A lysine near the end of a helix sits at the centre of this site on uL18, a protein of the bacterial large ribosomal subunit. The starting antibody Fv meets it with a salt bridge from VL and a leucine from VH. VL extends along the helix, while VH reaches across to the neighbouring strands.

The target sequence is MKRRIIKKKRKIIGTTERPRLSVYRSNNNIFAQVVEDFSGKTLASASSLKLEKGSNIAAAQKVGEALAQAAIKAGVKKVVFDKGEFLYHGRLKALADAARKGGLDF

The starting design is VH: QVQLVQSGAEVKKPGSSVKVSCKASGYTSDASFYSWVRQAPGQGLEWIGGIFDGLGTTNYNAKFQGRVTITVDKSTTTAYMELSSLRSEDTAVYFCARFPLVYDYVGMDVWGQGTTVTVSS VL: DIQMTQSPSSLSASVGDRVTITCKASQSVSFYLAWYQQKPGKAPKFLIYAASNRASGVPDRFSGSGSGTDFTLTISSLQPEDFATYFCQQDWYLTSTFGQGTKLEIK

This is the structural model for those sequences.
């Protein structure tokens, strides 16, 4: 018999000083956003929706690059990374590395 | 629909300052980047700078650094650009434009009608 | 600063012609390149974003291509309303720059 345990998610809270970089995926795409959690404001976002192939490592790199650019234009330099329940190490790492290379500190 | 309405034309003396307003109307709940662009008579487009209204972050073209101040009043959804120490070469049409930073397709582009600033003796 | 150089500065063409306008960046801007159309006395109109995507309401005779430093705007069959000045714009990182413009005139 399979039991489903609903665990309270570990709270990663984005503040004004270090907003939360959140990553998630749909079937064919990768999404990232920078959120200030106390106001609920999304300060920057990027996705692979406009890419021909939206779910590979190259897409993850472009999303990371795009997110960093948008965040820095918004005045965000420091973030706290929230990978959520993602299981894909290679793509998640590629996105994070590209975001760091783009100037985000985390 | 978001619309940007700018303040009226101005005639200024060299050495003075001008402050142009850009009021956003319509639905504007998302944080956005307000950009200022000018065009001298018969010339191309020149980016001056901008402000992100979510955090108040400003970015300026180095050419204008020290002479330009860009602000936003969130209560009235109005962006402002003040250019000081005016010279005759500052004669131009000044445009504001609004870009959301929330989307990966930077294509929701709304422009104001432009404000003519004439600097003459 | 990233410099954007358009070619040609002006051209004359006829209705029905295919035209190509190029934009070269002094260093890579990835795909953060936009194209605008401007008619005299009007604000610029957004045509192309992210190098190759048409803005809402833009006819499919307008297409953009390129990445990195070399970008192209193509109008496949000119219409009377297409005679205008065209600008490219990079929006990479903290600053933005426009190309000097390409004036497209009726022959």

Every structure and outcome here comes from a computed prediction of the interface, with nothing measured at the bench. Numbering runs sequentially along each chain. Binder residues are labelled VH or VL, and unlabelled residues belong to the target. Each step is compared with the baseline, the best design up to that point.

The first step mutates VH tyrosine 103 to leucine and VL tyrosine 32 to lysine. The former only grazes Ser45, whereas the latter lies against Ala66 and Gln69. Predicted binding is far weaker, and the starting design remains the baseline. The variant cannot be placed reliably on the target. A charge beside Ala66 may be unfavourable, but the two mutations cannot be separated.

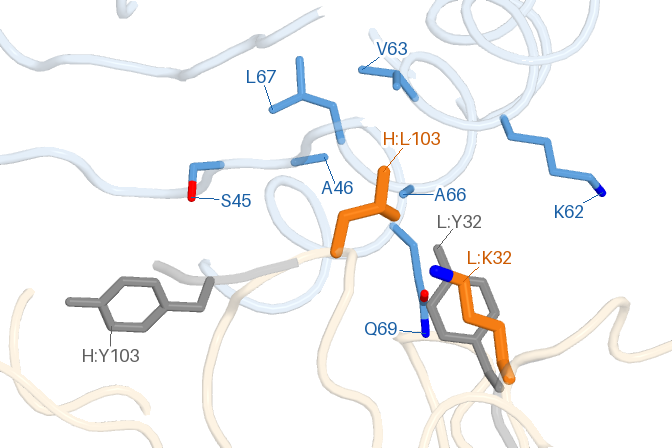
VH tyrosine 103 to leucine and VL tyrosine 32 to lysine are overlaid on the earlier pose, with old side chains gray, new ones orange and target residues, including Ser45, Ala66 and Gln69, blue. Throughout, dashed lines are the polar contacts of just the one model drawn; the discussion ignores those that don't recur across predictions.

VH aspartate 104 to isoleucine replaces a CDR-H3 residue that touches Ala46 and hydrogen-bonds to Ser47. Predicted affinity is essentially unchanged, so the aspartate stays. The isoleucine rests on Ala66 and Ala70 instead, and this nonpolar contact may offset the lost hydrogen bond.

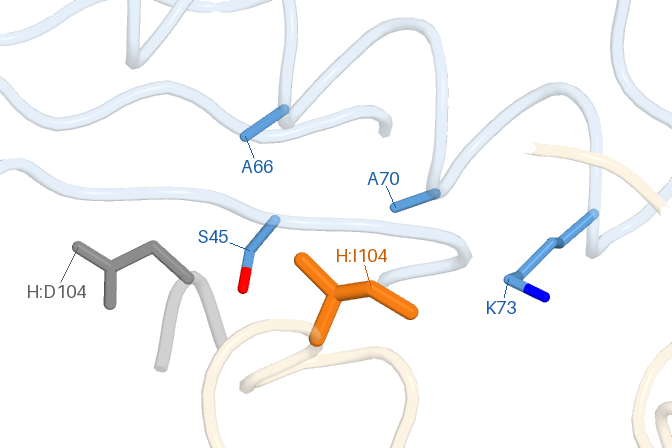
VH aspartate 104 to isoleucine is shown near Ala66 and Ala70, with the old binder overlaid on the new pose.

The next step, VL tyrosine 32 to phenylalanine, removes the hydroxyl from the CDR-L1 ring covering Ala66 and Gln69. The modelled interface improves, and this variant becomes the baseline. The ring keeps both partners and adds Glu65. Elsewhere VH Phe99 meets Lys73 and VH Leu101 meets Ala70, although VL Trp92 loses its helix contacts. A less polar ring probably settles more easily over the small alanine.

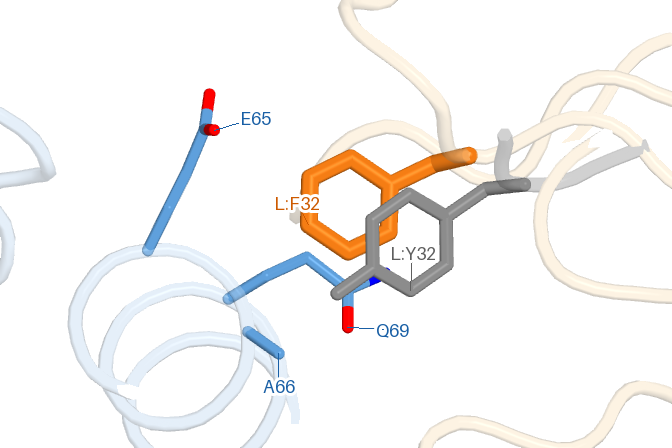
VL tyrosine 32 to phenylalanine is shown with Glu65, Ala66 and Gln69.

In CDR-H2, VH glycine 54 to phenylalanine adds a side chain where the binder scarcely reaches Lys41. Predicted affinity increases, and the mutation is carried forward. The ring lies across Ser39, Lys41 and Leu43, and the backbone of VH Ser29 gains a hydrogen bond to Lys41. The likely benefit is burial of the target's leucine and the hydrocarbon stem of its lysine.

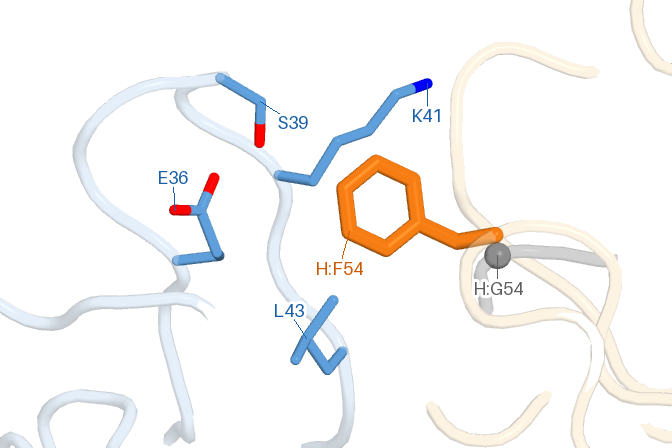
VH glycine 54 to phenylalanine is shown with Glu36, Ser39, Lys41 and Leu43.

VL tyrosine 93 to glutamate alters a CDR-L3 residue that contacts Gln69, Ile72 and Gly102, hydrogen-bonding to the Gly102 backbone and, through its own backbone, to Lys73. The variant is a poorer predicted binder and is set aside. Glutamate merely brushes Lys73, and the backbone bond from VL Asp91 to Gln69 disappears. The acid seems to give up the ring's contacts while offering little in return.

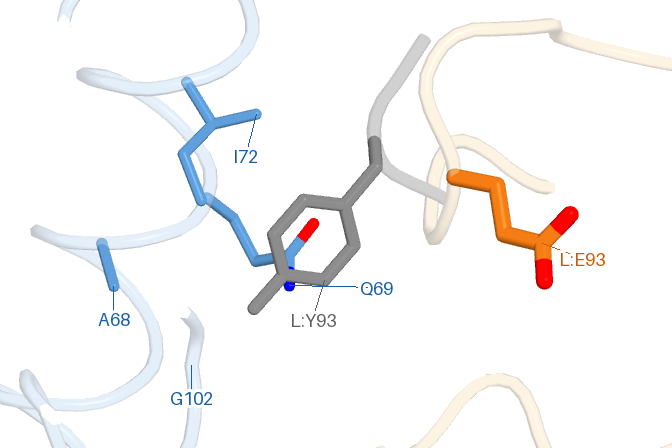
VL tyrosine 93 to glutamate is shown with Gln69, Ile72 and Gly102.

VH aspartate 104 to serine shortens a residue now hydrogen-bonded to both the backbone and side chain of Ser47. Predicted binding hardly moves, and the baseline stands. The serine makes only glancing contact with Ser45. The bonds to Ser47 may be worth little because water can satisfy the same groups.

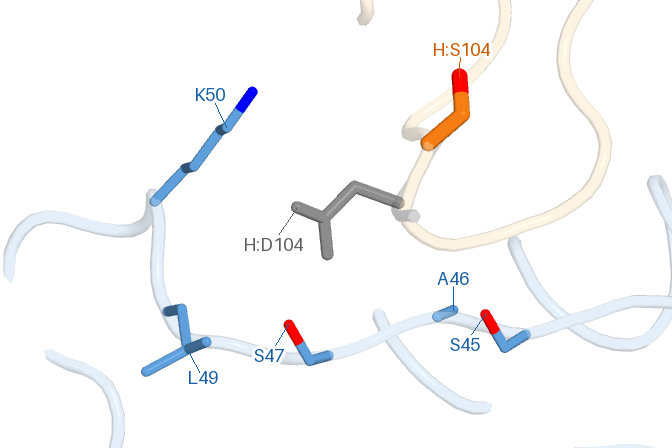
VH aspartate 104 to serine is shown with Ser45, Ala46 and Ser47.

VH asparagine 59 to tyrosine enlarges a CDR-H2 residue that hydrogen-bonds to the Lys73 backbone. This mutation is expected to hurt and is not kept. The tyrosine leans on Lys73 and bonds to the Ile72 backbone, but VL Asp91 and VL Tyr93 lose contacts with Gln69 as VL Trp92 regains the helix. The bulkier residue may shift how VL sits.

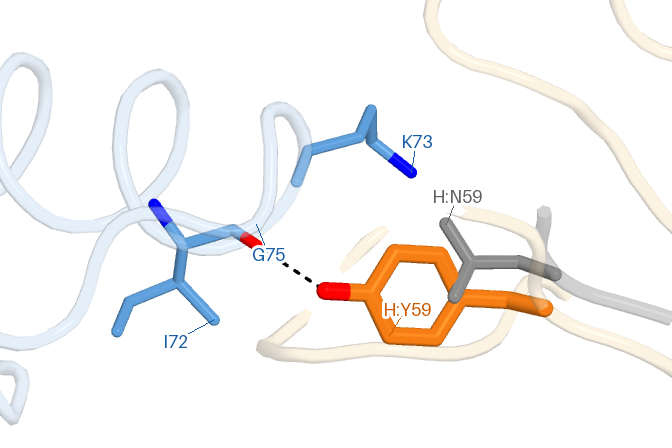
VH asparagine 59 to tyrosine is shown with Ile72, Lys73 and Gly75.

VH leucine 101 to tyrosine changes a CDR-H3 residue that nestles among Ala70, Lys73 and Ala74 and pairs backbone to backbone with Ser45. The modelled interface deteriorates sharply, so the leucine is retained. Tyrosine finds no stable partner, while VH Phe99 loses Lys73 and VH Val102 loses Ala44. The hollow beside the alanines is probably too small for a long, rigid ring with a polar tip.

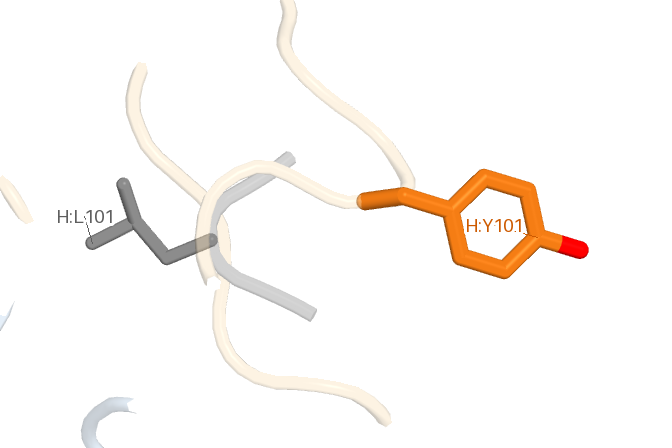
VH leucine 101 to tyrosine is shown with the old binder overlaid on the new pose and no target residue near enough to draw.

The next step combines VH alanine 31 to proline with VL tyrosine 93 to lysine. The alanine, in CDR-H1, just skims Thr42, while the tyrosine engages Gln69, Ile72, Lys73 and Gly102. Predicted binding is stronger, and both mutations enter the baseline. Proline rests against Lys41, and the new lysine bonds to Gln69 through its backbone, while VH Asn59 loses its bond to Lys73. Proline may stiffen its loop, and lysine may suit this position better than glutamate, but neither can be credited alone.

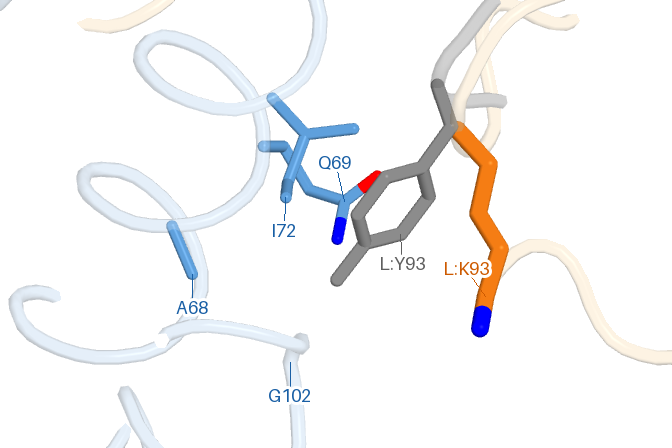
VL tyrosine 93 to lysine is shown with Ala68, Gln69, Ile72 and Gly102.

VH aspartate 104 to asparagine neutralises the side chain bonded to Ser47. Predicted affinity stays level, and the mutation is not adopted. Asparagine still touches Ser47 and bonds to its backbone. Together with isoleucine and serine, it suggests that this position has no particular need for a negative charge.

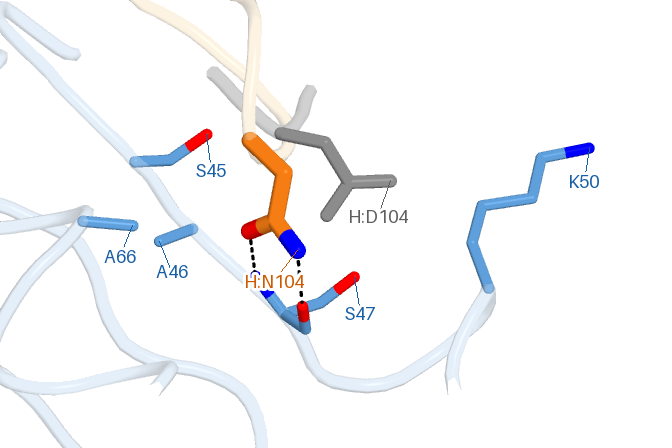
VH aspartate 104 to asparagine is shown with Ala46, Ser47 and Lys50.

VL phenylalanine 31 to leucine removes a ring that lies against Lys62. The variant is a comparable predicted binder, leaving the baseline in place. Leucine holds no lasting contact, and VH Leu101 loses Ala70, but VH Tyr103 gains Ala46, Ala66 and a backbone bond to Ser45. These gains may balance the losses.

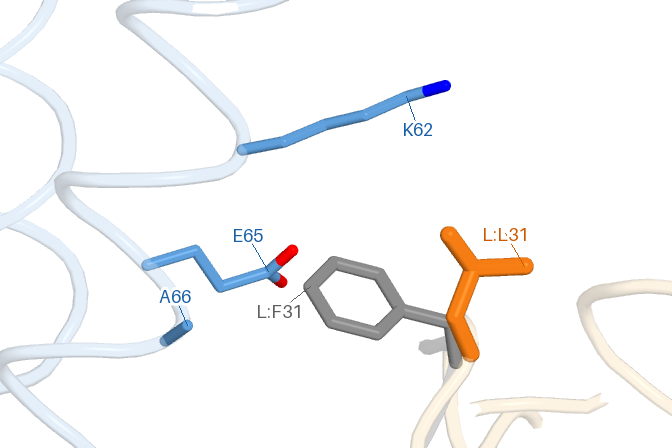
VL phenylalanine 31 to leucine is shown with Lys62, Glu65 and Ala66.

VH phenylalanine 52 to methionine puts a flexible chain in place of the ring spanning Leu43 and Ala74. No clear change in binding is expected, and phenylalanine stays. Methionine keeps only Ala74, and nearby contacts with Lys41 and Glu36 lapse. Another hydrophobic side chain appears adequate, although the contacts do not explain why these losses cost so little.

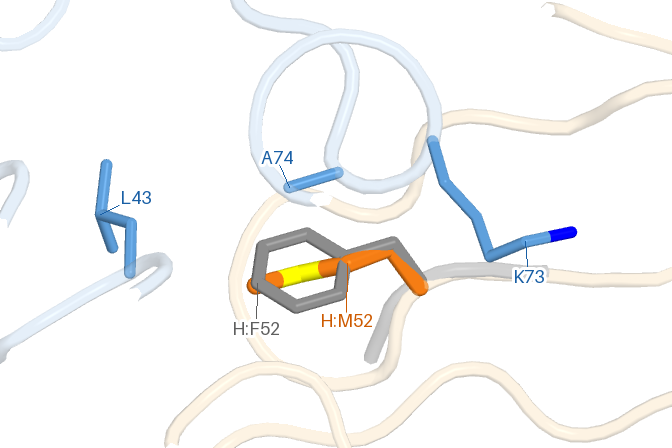
VH phenylalanine 52 to methionine is shown with Leu43, Lys73 and Ala74.

VL phenylalanine 32 to arginine exchanges the ring over Glu65, Ala66 and Gln69 for a long, basic side chain. Predicted affinity decreases steeply, and the baseline is unchanged. No dependable pose emerges. Although Glu65 could in principle offer a salt bridge, the surface around Ala66 seems to favour a nonpolar cover, in keeping with the earlier variant containing lysine here.

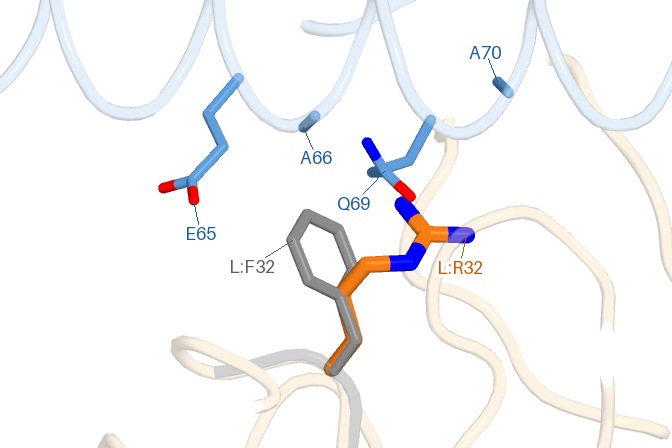
VL phenylalanine 32 to arginine is overlaid on the earlier pose beside Glu65, Ala66 and Gln69.

VH threonine 57 to tryptophan is paired with VL leucine 94 to valine. The threonine touches Ala74 and Gly75 and hydrogen-bonds to the Ala74 backbone, while the leucine contacts Ile72. Predicted binding is weaker, and neither mutation is kept. Tryptophan lies on Lys73 and Gly75 without that hydrogen bond, and valine still reaches Ile72. Losing the bond at the helix end is a plausible cause, though the smaller valine may contribute.

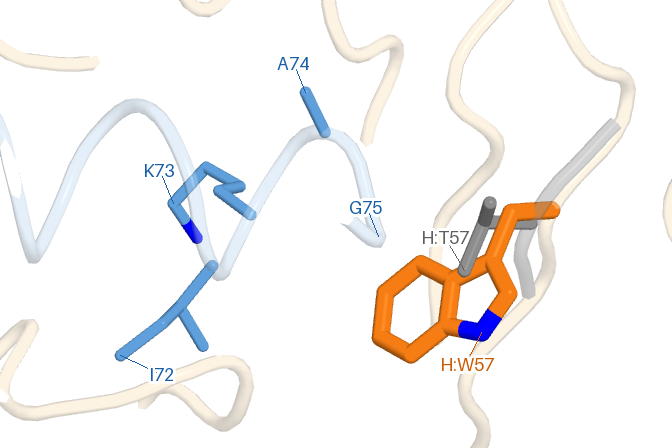
VH threonine 57 to tryptophan is shown with Lys73, Ala74 and Gly75.

VL phenylalanine 32 to asparagine places a small, neutral amide at the position facing Glu65, Ala66 and Gln69. The result is a far poorer predicted binder, and phenylalanine remains. The binding geometry is too uncertain to assign contacts. Since asparagine is uncharged, the loss of a broad nonpolar face offers a better common explanation for the results here than positive charge alone.

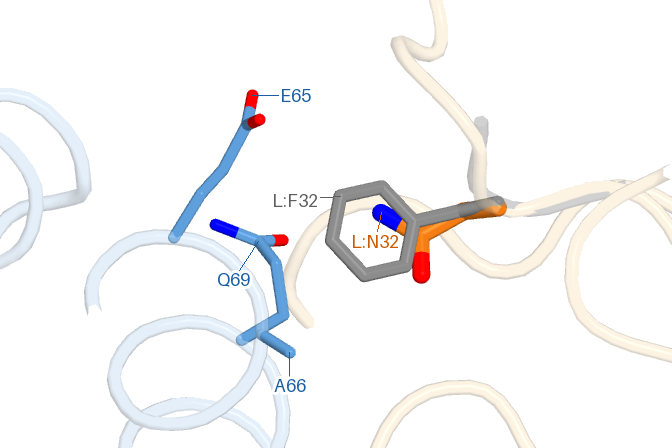
VL phenylalanine 32 to asparagine is overlaid on the earlier pose beside Glu65, Ala66 and Gln69.

Another step joins VH leucine 55 to valine with the framework mutation VL tyrosine 49 to aspartate. The leucine lightly brushes Thr16, Leu43, Ala74 and Val76, and the tyrosine just reaches Lys50. The modelled interface deteriorates greatly, and the pair is discarded. Valine stays marginally near Thr16 and Ala74, aspartate has no persistent partner, and VH Phe33 and VH Val102 lose Lys73 and Thr42, respectively. These changes hardly explain so large an effect, which may reflect lost support for the binding loops.

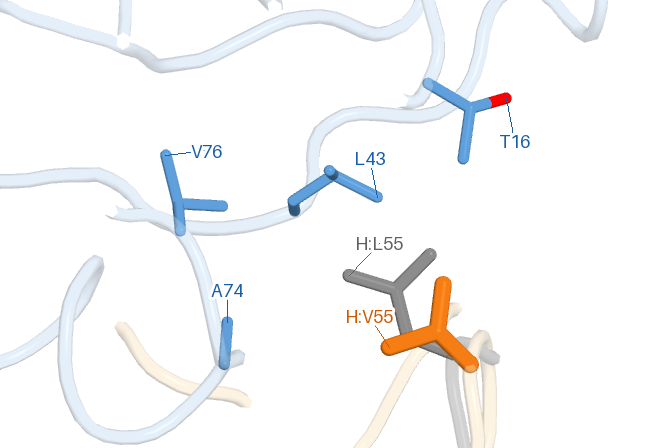
VH leucine 55 to valine is shown with Thr16, Leu43, Ala74 and Val76.

The best design overall carries VL tyrosine 32 to phenylalanine, VH glycine 54 to phenylalanine, VH alanine 31 to proline and VL tyrosine 93 to lysine. Its predicted binding is far stronger than that of the start, and its interface is modelled with moderate confidence.

Its sequence is VH: QVQLVQSGAEVKKPGSSVKVSCKASGYTSDPSFYSWVRQAPGQGLEWIGGIFDFLGTTNYNAKFQGRVTITVDKSTTTAYMELSSLRSEDTAVYFCARFPLVYDYVGMDVWGQGTTVTVSS VL: DIQMTQSPSSLSASVGDRVTITCKASQSVSFFLAWYQQKPGKAPKFLIYAASNRASGVPDRFSGSGSGTDFTLTISSLQPEDFATYFCQQDWKLTSTFGQGTKLEIK

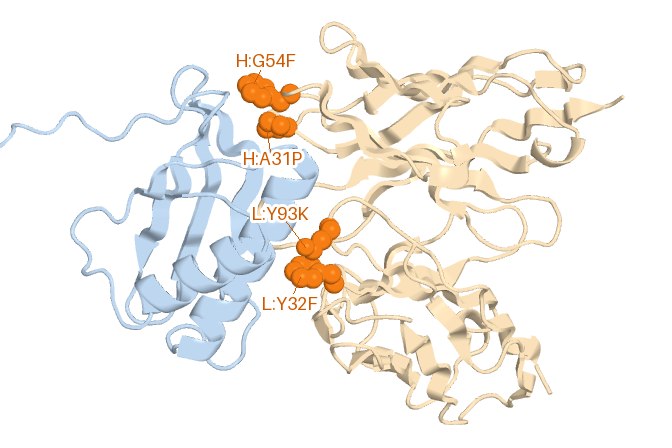
The whole complex shows the target in pale blue, the binder in pale orange and the side chains that differ from the start as orange spheres.

The predictions favour a binder that covers this target's small nonpolar patches with closely fitting side chains: phenylalanine at VL 32 over Ala66, leucine at VH 101 against Ala70 and Ala74, and phenylalanine at VH 54 across Lys41 and Leu43. Lys73 is surrounded by VH Phe33, VH Phe99 and VH Leu101 and forms a salt bridge with VL Asp91, although no step tests that bridge. VH Pro31 and VL Lys93 are favoured as a pair. There is more latitude at VH 104, and VH 52 and VL 31 each accept another hydrophobic residue.

The same predictions argue against charged or small polar residues at VL 32, tyrosine at VH 101 or VH 59, and glutamate at VL 93. On the less certain evidence of paired mutations, they also favour preserving VH Thr57 and VL Leu94 at the helix end, along with VH Leu55 and VL Tyr49, however lightly the latter pair touches the target.